Student: The target is a TetR-like C-terminal domain-containing protein from Actinomycetes, with this sequence: MTETMLASQKGAGEPYRRKLEAVVRAYVGFSLENAALLDLMCSVKKDAQASAALLEAGRRWSELIEGLMLEGQRRGEVREGPLEWIGVPVFATLHGFADLAATGMIPPEAAERGLDEAIAFILRGCAPDAQA

The starting design is a 94-residue minibinder: SEQRERVKEEIDRKARRLLKRWRKASERGDEAAAERLAERFARFMSIKSELFPDSDSEDGVDNVDKFAENKKLRDDFLAALFEEFDDYVDGGLA

Computed backbone of the complex, before any changes:
């Protein structure tokens, strides 16, 4: 097996990239389909117990993303380092995009292209240093 | 008022989608899937009943405003949303 063929298999790290894309699209789709329900949940964030419940909801989401990113690290597609810190810009980007789409700041005809750009941004931002 | 109508519409849409999926699972004989879908449908209908009491109660508007103070309702609501989110993720990863 030549190094070129091994690089092709490594470059076909499609399972990580494909899974991350699918999860991101699911997150955005879920947020748009449930915008009013999620807005209702956010109306209670001044309540300390409601804040704890929202943090627990976020924990399940975080576990999913961190699991994918750990797989990406094992495949050399995500840079080395603590996943909770590598993940912070990922969650910020997804939350910001979903909010812009739900409020109409990103019009529906631009949403698919914008989501593609957000996914590409996340993949580049998590990738190992290009100088390596 | 507009927020109340949007919440009701979103719950109704989810219930209709769950009922359609239940019908398809039942038609293919997938009893485990049908049972899970029926339980999720019932949970959304229970939440709707808590948020929007019977229409003969013209004071039903207050229950949406009381959502912030009802921990059990919030916890049930969150659990229902997690189950919906899991479906989005599983469908996308399939």
């Amino acid at each position: 097996m030549t190094e070129t063929m091994l690089a092709s298999q490594k470059g076909a790290g499609e399972p990580y990239r494909r899974k991350l894309e699918a999860v991101v699209r699911a997150y955005v789709g879920f947020s748009l389909e449930n915008a009013a329900l999620l807005d209702l949940m956010c109306s209670v964030k001044k309540d300390a117990q409601a804040s704890a419940a929202l943090l627990e909801a976020g924990r399940r989401w975080s576990e999913l993303i961190e699991g994918l990113m750990l797989e990406g690290q094992r495949r050399g597609e995500v840079r080395e380092g603590p996943l909770e810190w590598i993940g912070v810009p990922v969650f910020a980007t997804l939350h910001g995009f979903a909010d812009l789409a739900a409020t109409g700041m990103i019009p529906p005809e631009a949403a698919e292209r914008g989501l593609d750009e957000a996914i590409a941004f996340i993949l580049r931002g998590c990738a190992p240093d290009a100088q390596a | 008022s507009e927020q109340r109508e949007r919440v009701k519409e979103e719950i109704d849409r989810k219930a209709r989608r769950l009922l359609k999926r239940w019908r398809k699972a039942s038609e293919r004989g997938d009893e485990a899937a049908a049972e899970r879908l029926a339980e999720r449908f019932a949970r959304f209908m229970s939440i709707k009943s808590e948020l929007f009491p019977d229409s003969d109660s013209e004071d039903g508007v207050d229950n949406v405003d009381k959502f912030a103070e009802n921990k059990k309702l919030r916890d049930d609501f969150l659990a229902a949303l997690f189950e919906e989110f899991d479906d989005y993720v599983d469908g996308g990863l399939a």

How does it sit on the target?

Tutor: The structures and binding outcomes we discuss are all computed, not measured. Binder helix 1 runs along target E33 to L40, mixing polar contacts with packing by V7 and I11. F67 in helix 3 rests on target L40, M41 and V44. Helix 4 lays hydrophobic side chains, including L81, F82, F85 and Y88, across a surface that takes in target F30, L37, R60 and W61. Each trial is compared with the template, the best design so far.

Student: What does V89A, in helix 4, do?

Tutor: Predicted affinity increases, and A89 enters the template. Valine lay against target L64, whereas alanine only grazes target A26. Elsewhere, binder Q3 gains contacts with target L40 and S43, and K14 hydrogen-bonds to the target E33 backbone. The smaller side chain may let the binder settle more comfortably.

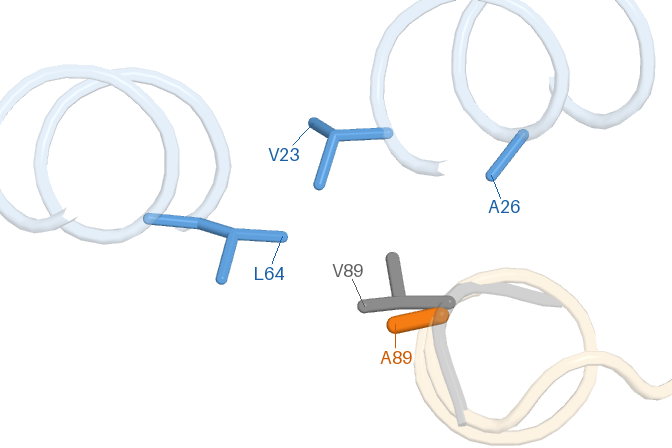
V89A near target V23, A26 and L64, with the old side chain in gray, the new one in orange and target residues in blue. The close-ups each come from a single predicted structure, whose polar contacts are dashed; the text goes by what most predictions agree on, which may be fewer bonds.

Student: How about A68L/L81V, in helices 3 and 4?

Tutor: Predicted binding is greatly reduced, with no reliable pose to inspect. A68 touched target D47, and L81 nestled among target F30, N34, L37, L38 and M41. Valine may be too short for that site, or leucine may crowd position 68; the pair cannot tell us which.

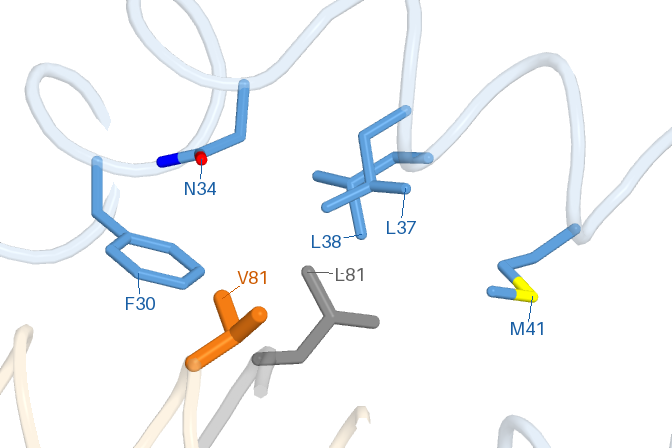
L81V with target F30, N34, L37, L38 and M41.

Student: And K14Q/L51R/A68F/F82Y?

Tutor: The predicted effect is strongly negative, and the binder's placement becomes uncertain. K14 hydrogen-bonded to target N34 and the E33 backbone, L51 brushed target L40, A68 met target D47, and F82 lay on target A57 and R60. Lost bonds, misplaced charge or extra bulk could each be responsible.

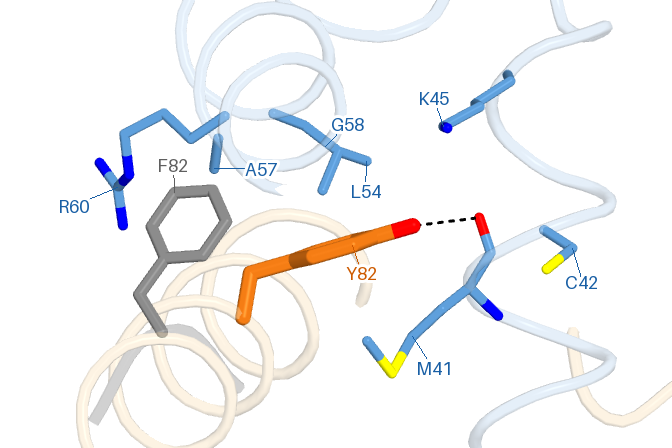
F82Y among target residues including M41, A57 and R60.

Student: What happens with Q3V, near the start of helix 1?

Tutor: The design is far less likely to bind, by the model. Glutamine hydrogen-bonded to target D39 and S43 and leaned on target L40. Valine makes no lasting contact, and binder V7 loses target L40 too. This end of the helix probably needs a long polar side chain to reach the target.

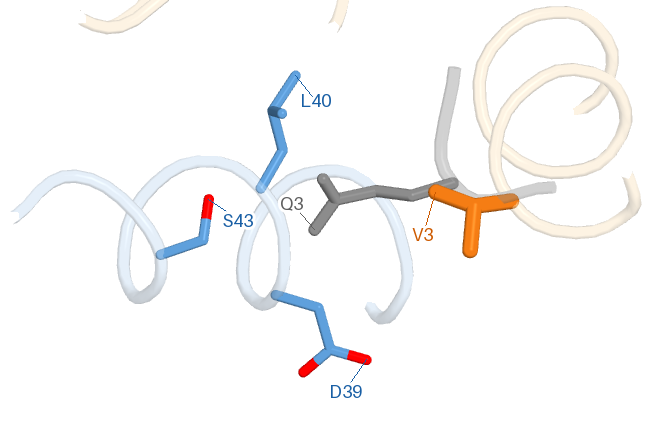
Q3V with target D39, L40 and S43.

Student: What about R74S, in helix 4?

Tutor: It is predicted to be harmful. Arginine hydrogen-bonded to target Q49, and serine bonds to target K45 instead. Over in helix 1, Q3 loses target L40 and S43, and R6 loses its salt bridge to target D39. Using a much shorter side chain here may shift the whole binder.

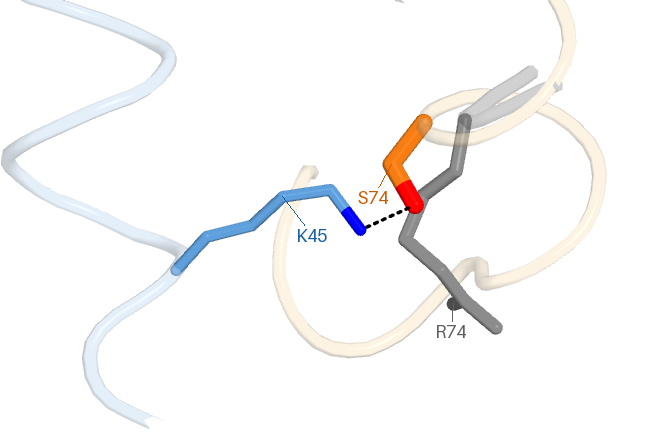
R74S near target K45, with the old binder superimposed on the new pose.

Student: And Y88R, farther along that helix?

Tutor: Predicted affinity decreases. Tyrosine covered target A26, G29, F30 and E33, while arginine keeps just A26 and G29. Binder E84 also ends up near target E33, a like charge. Alanine and glycine leave a shallow surface on the target helix, which a flat ring probably covers better than a flexible chain.

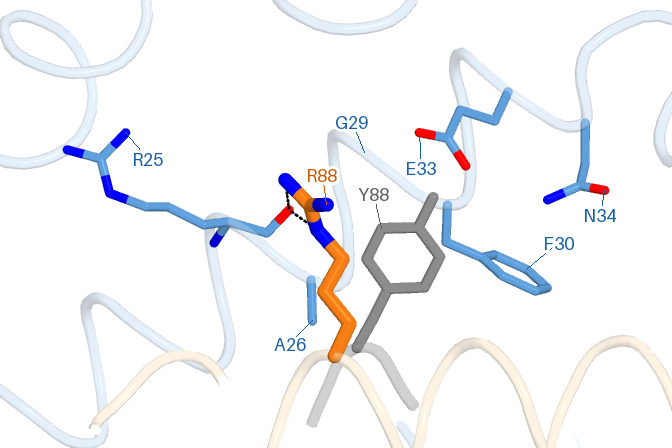
Y88R with target residues including A26, G29, F30 and E33.

Student: How does I11L, in helix 1, fare?

Tutor: Predicted binding is reduced. Both isomers rest on target L37, so the local contact does not explain it. Binder Q3 loses target L40 and S43, and the bridge from R6 to target D39 disappears. Perhaps the different branching nudges helix 1.

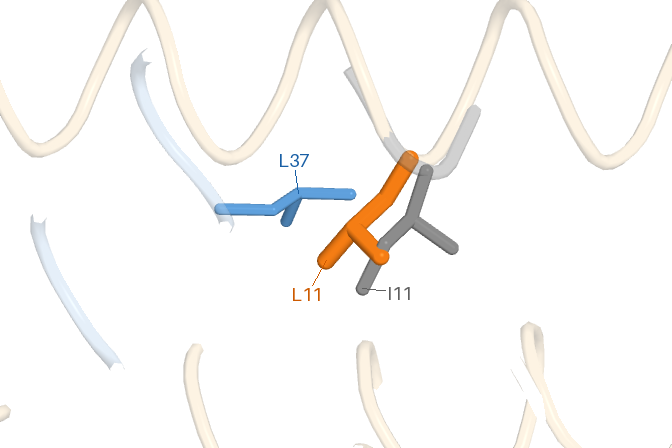
I11L beside target L37.

Student: What comes of E10P/F85L?

Tutor: Predicted affinity decreases sharply, and no dependable pose emerges. E10 hydrogen-bonded to the backbone of target A35, A36 and L37, as a carboxylate often does at the start of a helix. Proline cannot do that and may distort binder helix 1. F85 sat against target F30, W61 and L64, where leucine offers less surface. Either could matter.

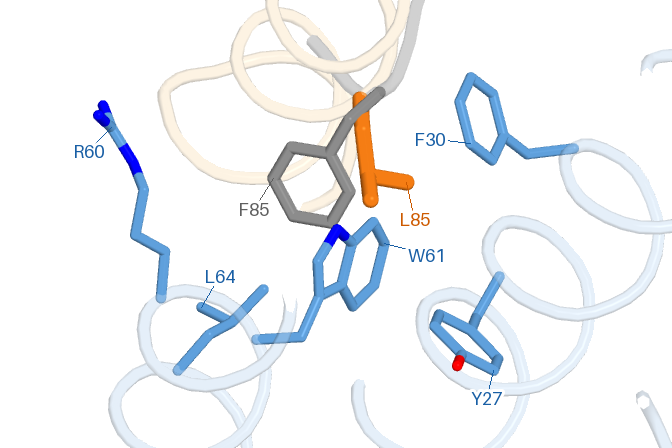
F85L with target Y27, F30, R60, W61 and L64.

Student: What if the substitutions are Q3R/Y88R?

Tutor: The predicted effect is negative. R3 trades glutamine's contacts with target D39, L40 and S43 for a salt bridge to D39, while binder R6 loses its own bridge there. R88 bridges to target E33 and touches target A26, G29 and F30, but binder E84 again approaches E33. Y88R was unfavorable alone, and these new ion pairs do not rescue it.

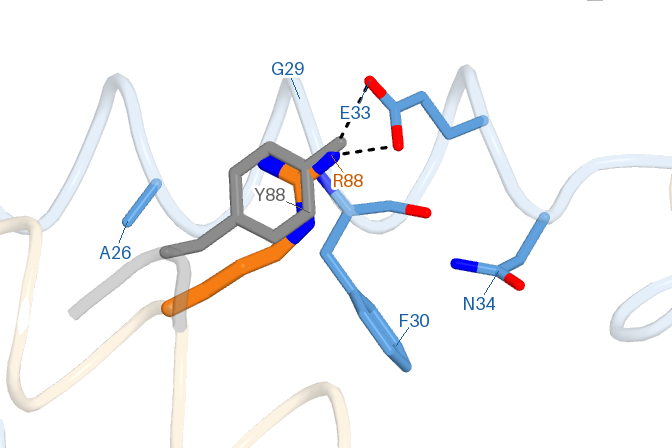
Y88R with target A26, G29, F30, E33 and N34.

Student: What does the model make of R16A/F44Y/N70D/G92A?

Tutor: Predicted binding is improved, and all four join the template. Positions 16 and 70 have no stable target contact before or after, and either ring at 44 just skims target L37. A92, however, packs against target A22 and V23, where glycine made no lasting contact. Binder R74 also gains a salt bridge to target D47. Alanine adds a methyl group and favors a helix, so it is a plausible contributor, though not an isolated one.

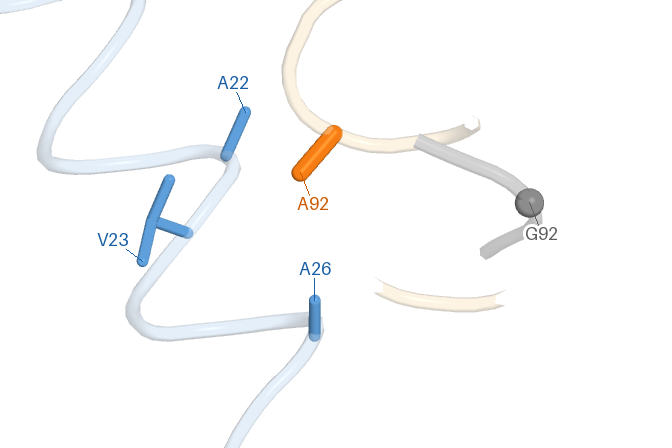
G92A near target A22, V23 and A26, with the old binder superimposed on the new pose.

Student: How about Q3R/L73K?

Tutor: The binder is less likely to bind, by the model. R3 keeps glutamine's contact with target L40 but not its hydrogen bonds to target D39 and S43, and binder R6 loses its bridge to D39. Neither residue at 73 holds on to the target, so any effect of that substitution is probably indirect.

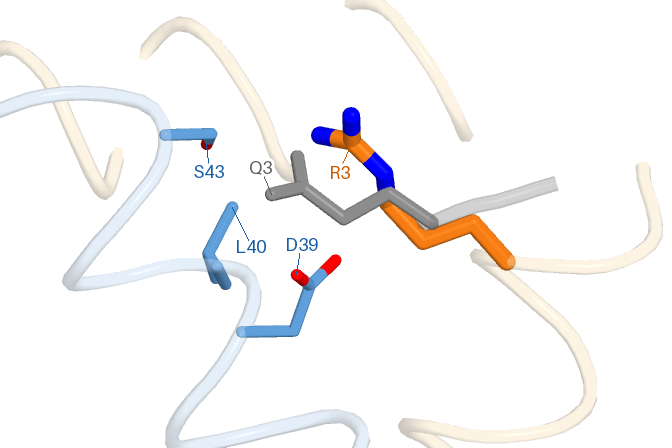
Q3R beside target D39, L40 and S43.

Student: And Y88M/L93Y, toward the end of helix 4?

Tutor: The pair is predicted to be harmful. Methionine retains target G29, F30 and E33 but gives up the tyrosine's reach to target A26 and W61. Y93 loses the contact leucine had with target L64. Binder D86 gains a salt bridge to target R60, which apparently does not offset the thinner packing.

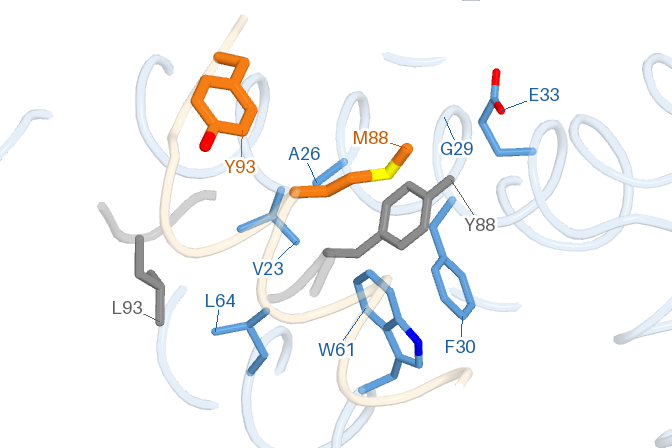
Y88M/L93Y with target residues including A26, F30, W61 and L64.

Student: What about F77V/A79V, also in helix 4?

Tutor: Predicted affinity increases, so the template takes both. F77 lay on target L37 and L40, whereas V77 lies on target L37 and M41, and binder L81 lets go of M41. Position 79 stays off the interface. A compact side chain may fit this hydrophobic patch better, but the contacts alone do not explain the gain or say which valine earns it.

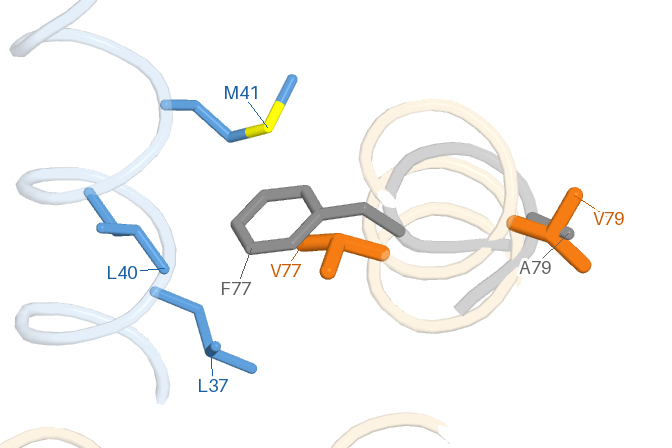
F77V/A79V with target L37, L40 and M41.

Student: What is the outcome of K14R/F67Y/A68M/L78K?

Tutor: Predicted binding is much reduced. R14 still hydrogen-bonds to target N34 and now forms a salt bridge with target E33. Y67 keeps target L40, M41 and V44, and M68 keeps V44. But K78 abandons leucine's packing on target A53 and scarcely reaches target M41, while binder V7 and V77 lose hydrophobic contacts. Charge on this nonpolar face is one suspect among the four substitutions.

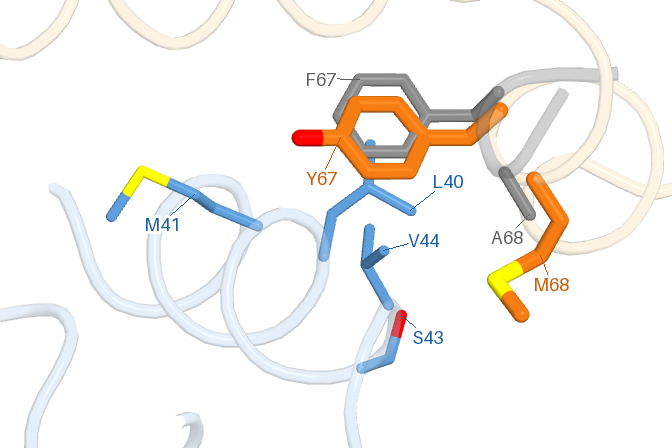
F67Y/A68M with target L40, M41, S43 and V44.

Student: And L78Y/L81A/F85E/L93M?

Tutor: The predicted effect is strongly negative. Y78 moves from target A53 to target M41, A50 and D47, and M93 stays on target L64. A81 loses leucine's packing on target N34 and L38, making only glancing contacts. Where F85 lay on target R60 and W61, E85 forms a salt bridge and a hydrogen bond. Those bonds may not repay the cost of burying a charge and hollowing out position 81.

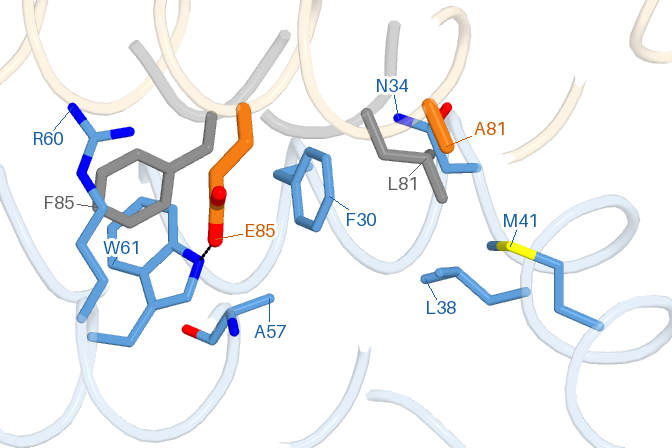
F85E/L81A with target residues including F30, L38, R60 and W61.

Student: What does Q3R/D76Q do?

Tutor: Predicted binding is essentially unchanged, and the template stays as it is. Here Q3 only brushes target D39, L40 and S43, and arginine replaces that with a salt bridge to D39. Position 76 has no persistent contact either way. Arginine thus seems tolerable at position 3 in this setting, with no evident benefit.

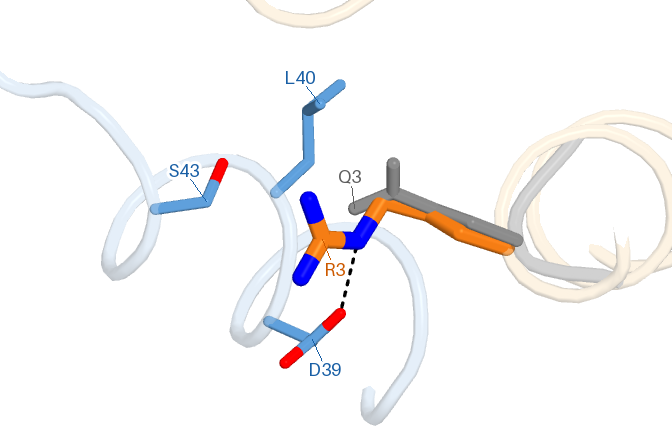
Q3R near target D39, L40 and S43.

Student: How about R6S/K14E/R17K/L93D?

Tutor: The design is much less likely to bind, by the model, and its pose is unresolved. R6 bridged to target D39, R17 bridged to target E33, K14 bonded to target E33 and N34, and L93 rested on target L64. Together the substitutions remove positive charge facing an acidic surface and put an acid at a hydrophobic contact, either of which could hurt.

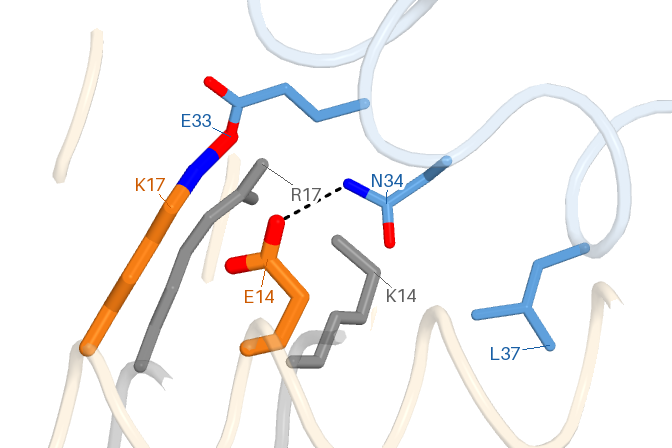
K14E/R17K with target E33, N34 and L37.

Student: What about R13E/E84Y/Y88S/A94G?

Tutor: Predicted affinity decreases steeply. E13 loses arginine's salt bridge to target E33. S88 keeps only target W61, leaving target A26, G29 and F30 without the ring. Y84 preserves glutamate's packing on target F30 and N34 and adds a hydrogen bond to target E33, while position 94 remains out of contact. The losses at 13 and 88 seem the likeliest causes.

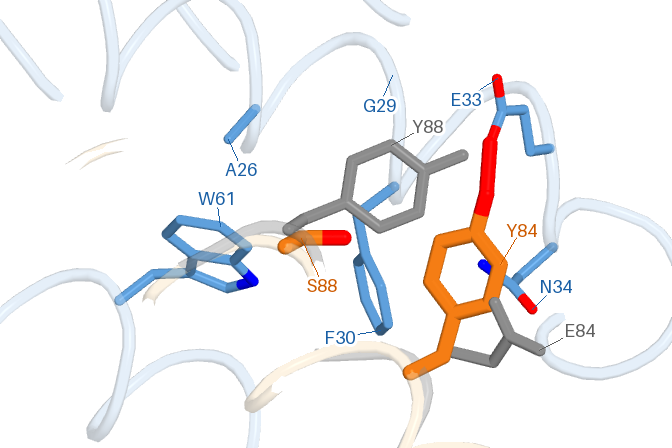
Y88S/E84Y with target A26, G29, F30, E33, N34 and W61.

Student: And I47M/Y88A?

Tutor: Predicted binding is reduced. M47, in helix 2, reaches target L37, which isoleucine did not steadily touch. A88 holds only target W61, giving up target A26, G29, F30 and E33. The result fits the other replacements of Y88, although I47M could contribute.

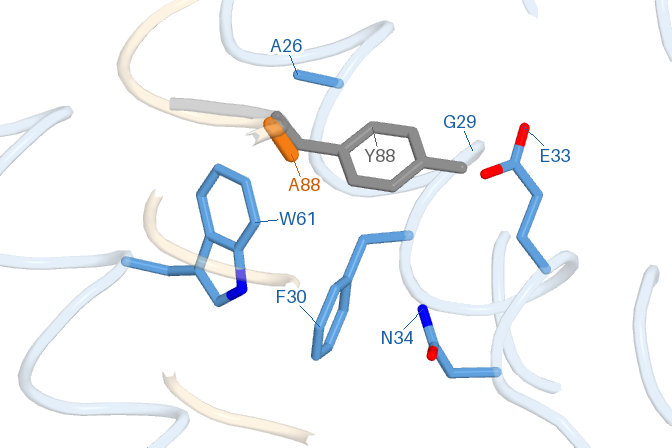
Y88A with target A26, G29, F30, E33, N34 and W61.

Student: Which design is best overall?

Tutor: The one carrying R16A/F44Y/N70D/F77V/A79V/V89A/G92A. Its predicted binding is greatly improved over the start, and its interface is modelled with confidence. Its sequence is: SEQRERVKEEIDRKAARLLKRWRKASERGDEAAAERLAERFARYMSIKSELFPDSDSEDGVDNVDKFAEDKKLRDDVLVALFEEFDDYADGALA

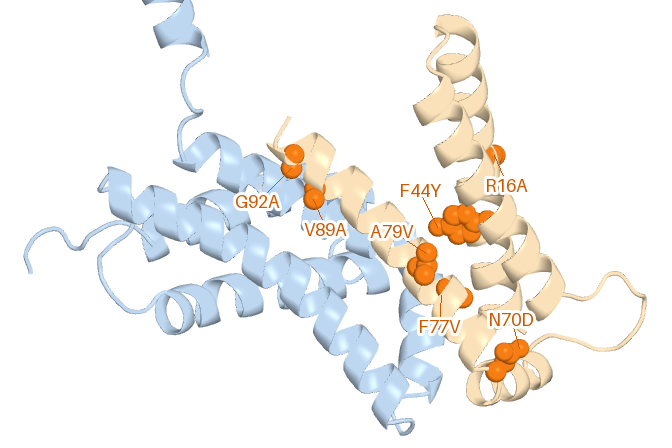
The final complex, with the target in pale blue, the binder in pale orange and side chains that differ from the start as orange spheres.

Student: So what does this target want from a binder?

Tutor: The predictions favor a polar helix 1 beside a hydrophobic face on helices 3 and 4. On helix 1, that means R6 for target D39, R13 and R17 for target E33, K14 for target N34, and E10 for the backbone of target A35 to L37. Isoleucine is preferred to leucine at 11, and a long polar residue to valine at 3.

On the hydrophobic face, the favored design puts F67, V77, L78 and L81 over the surface from target L37 to A53, F82 and F85 against target R60 and its neighbors, and L93 on target L64. Y88 covers target A26, G29 and F30, and every design replacing it is predicted to bind less well. Alanines suit 89 and 92, and R74 reaches target D47. Only positions 3, 11, 74, 88 and 89 are tested singly, so the other preferences are less certain.

The predictions argue against acids facing target E33, proline within helix 1, shrinking positions 74, 81 or 88, and trading hydrophobic packing for charge, even when that creates a salt bridge.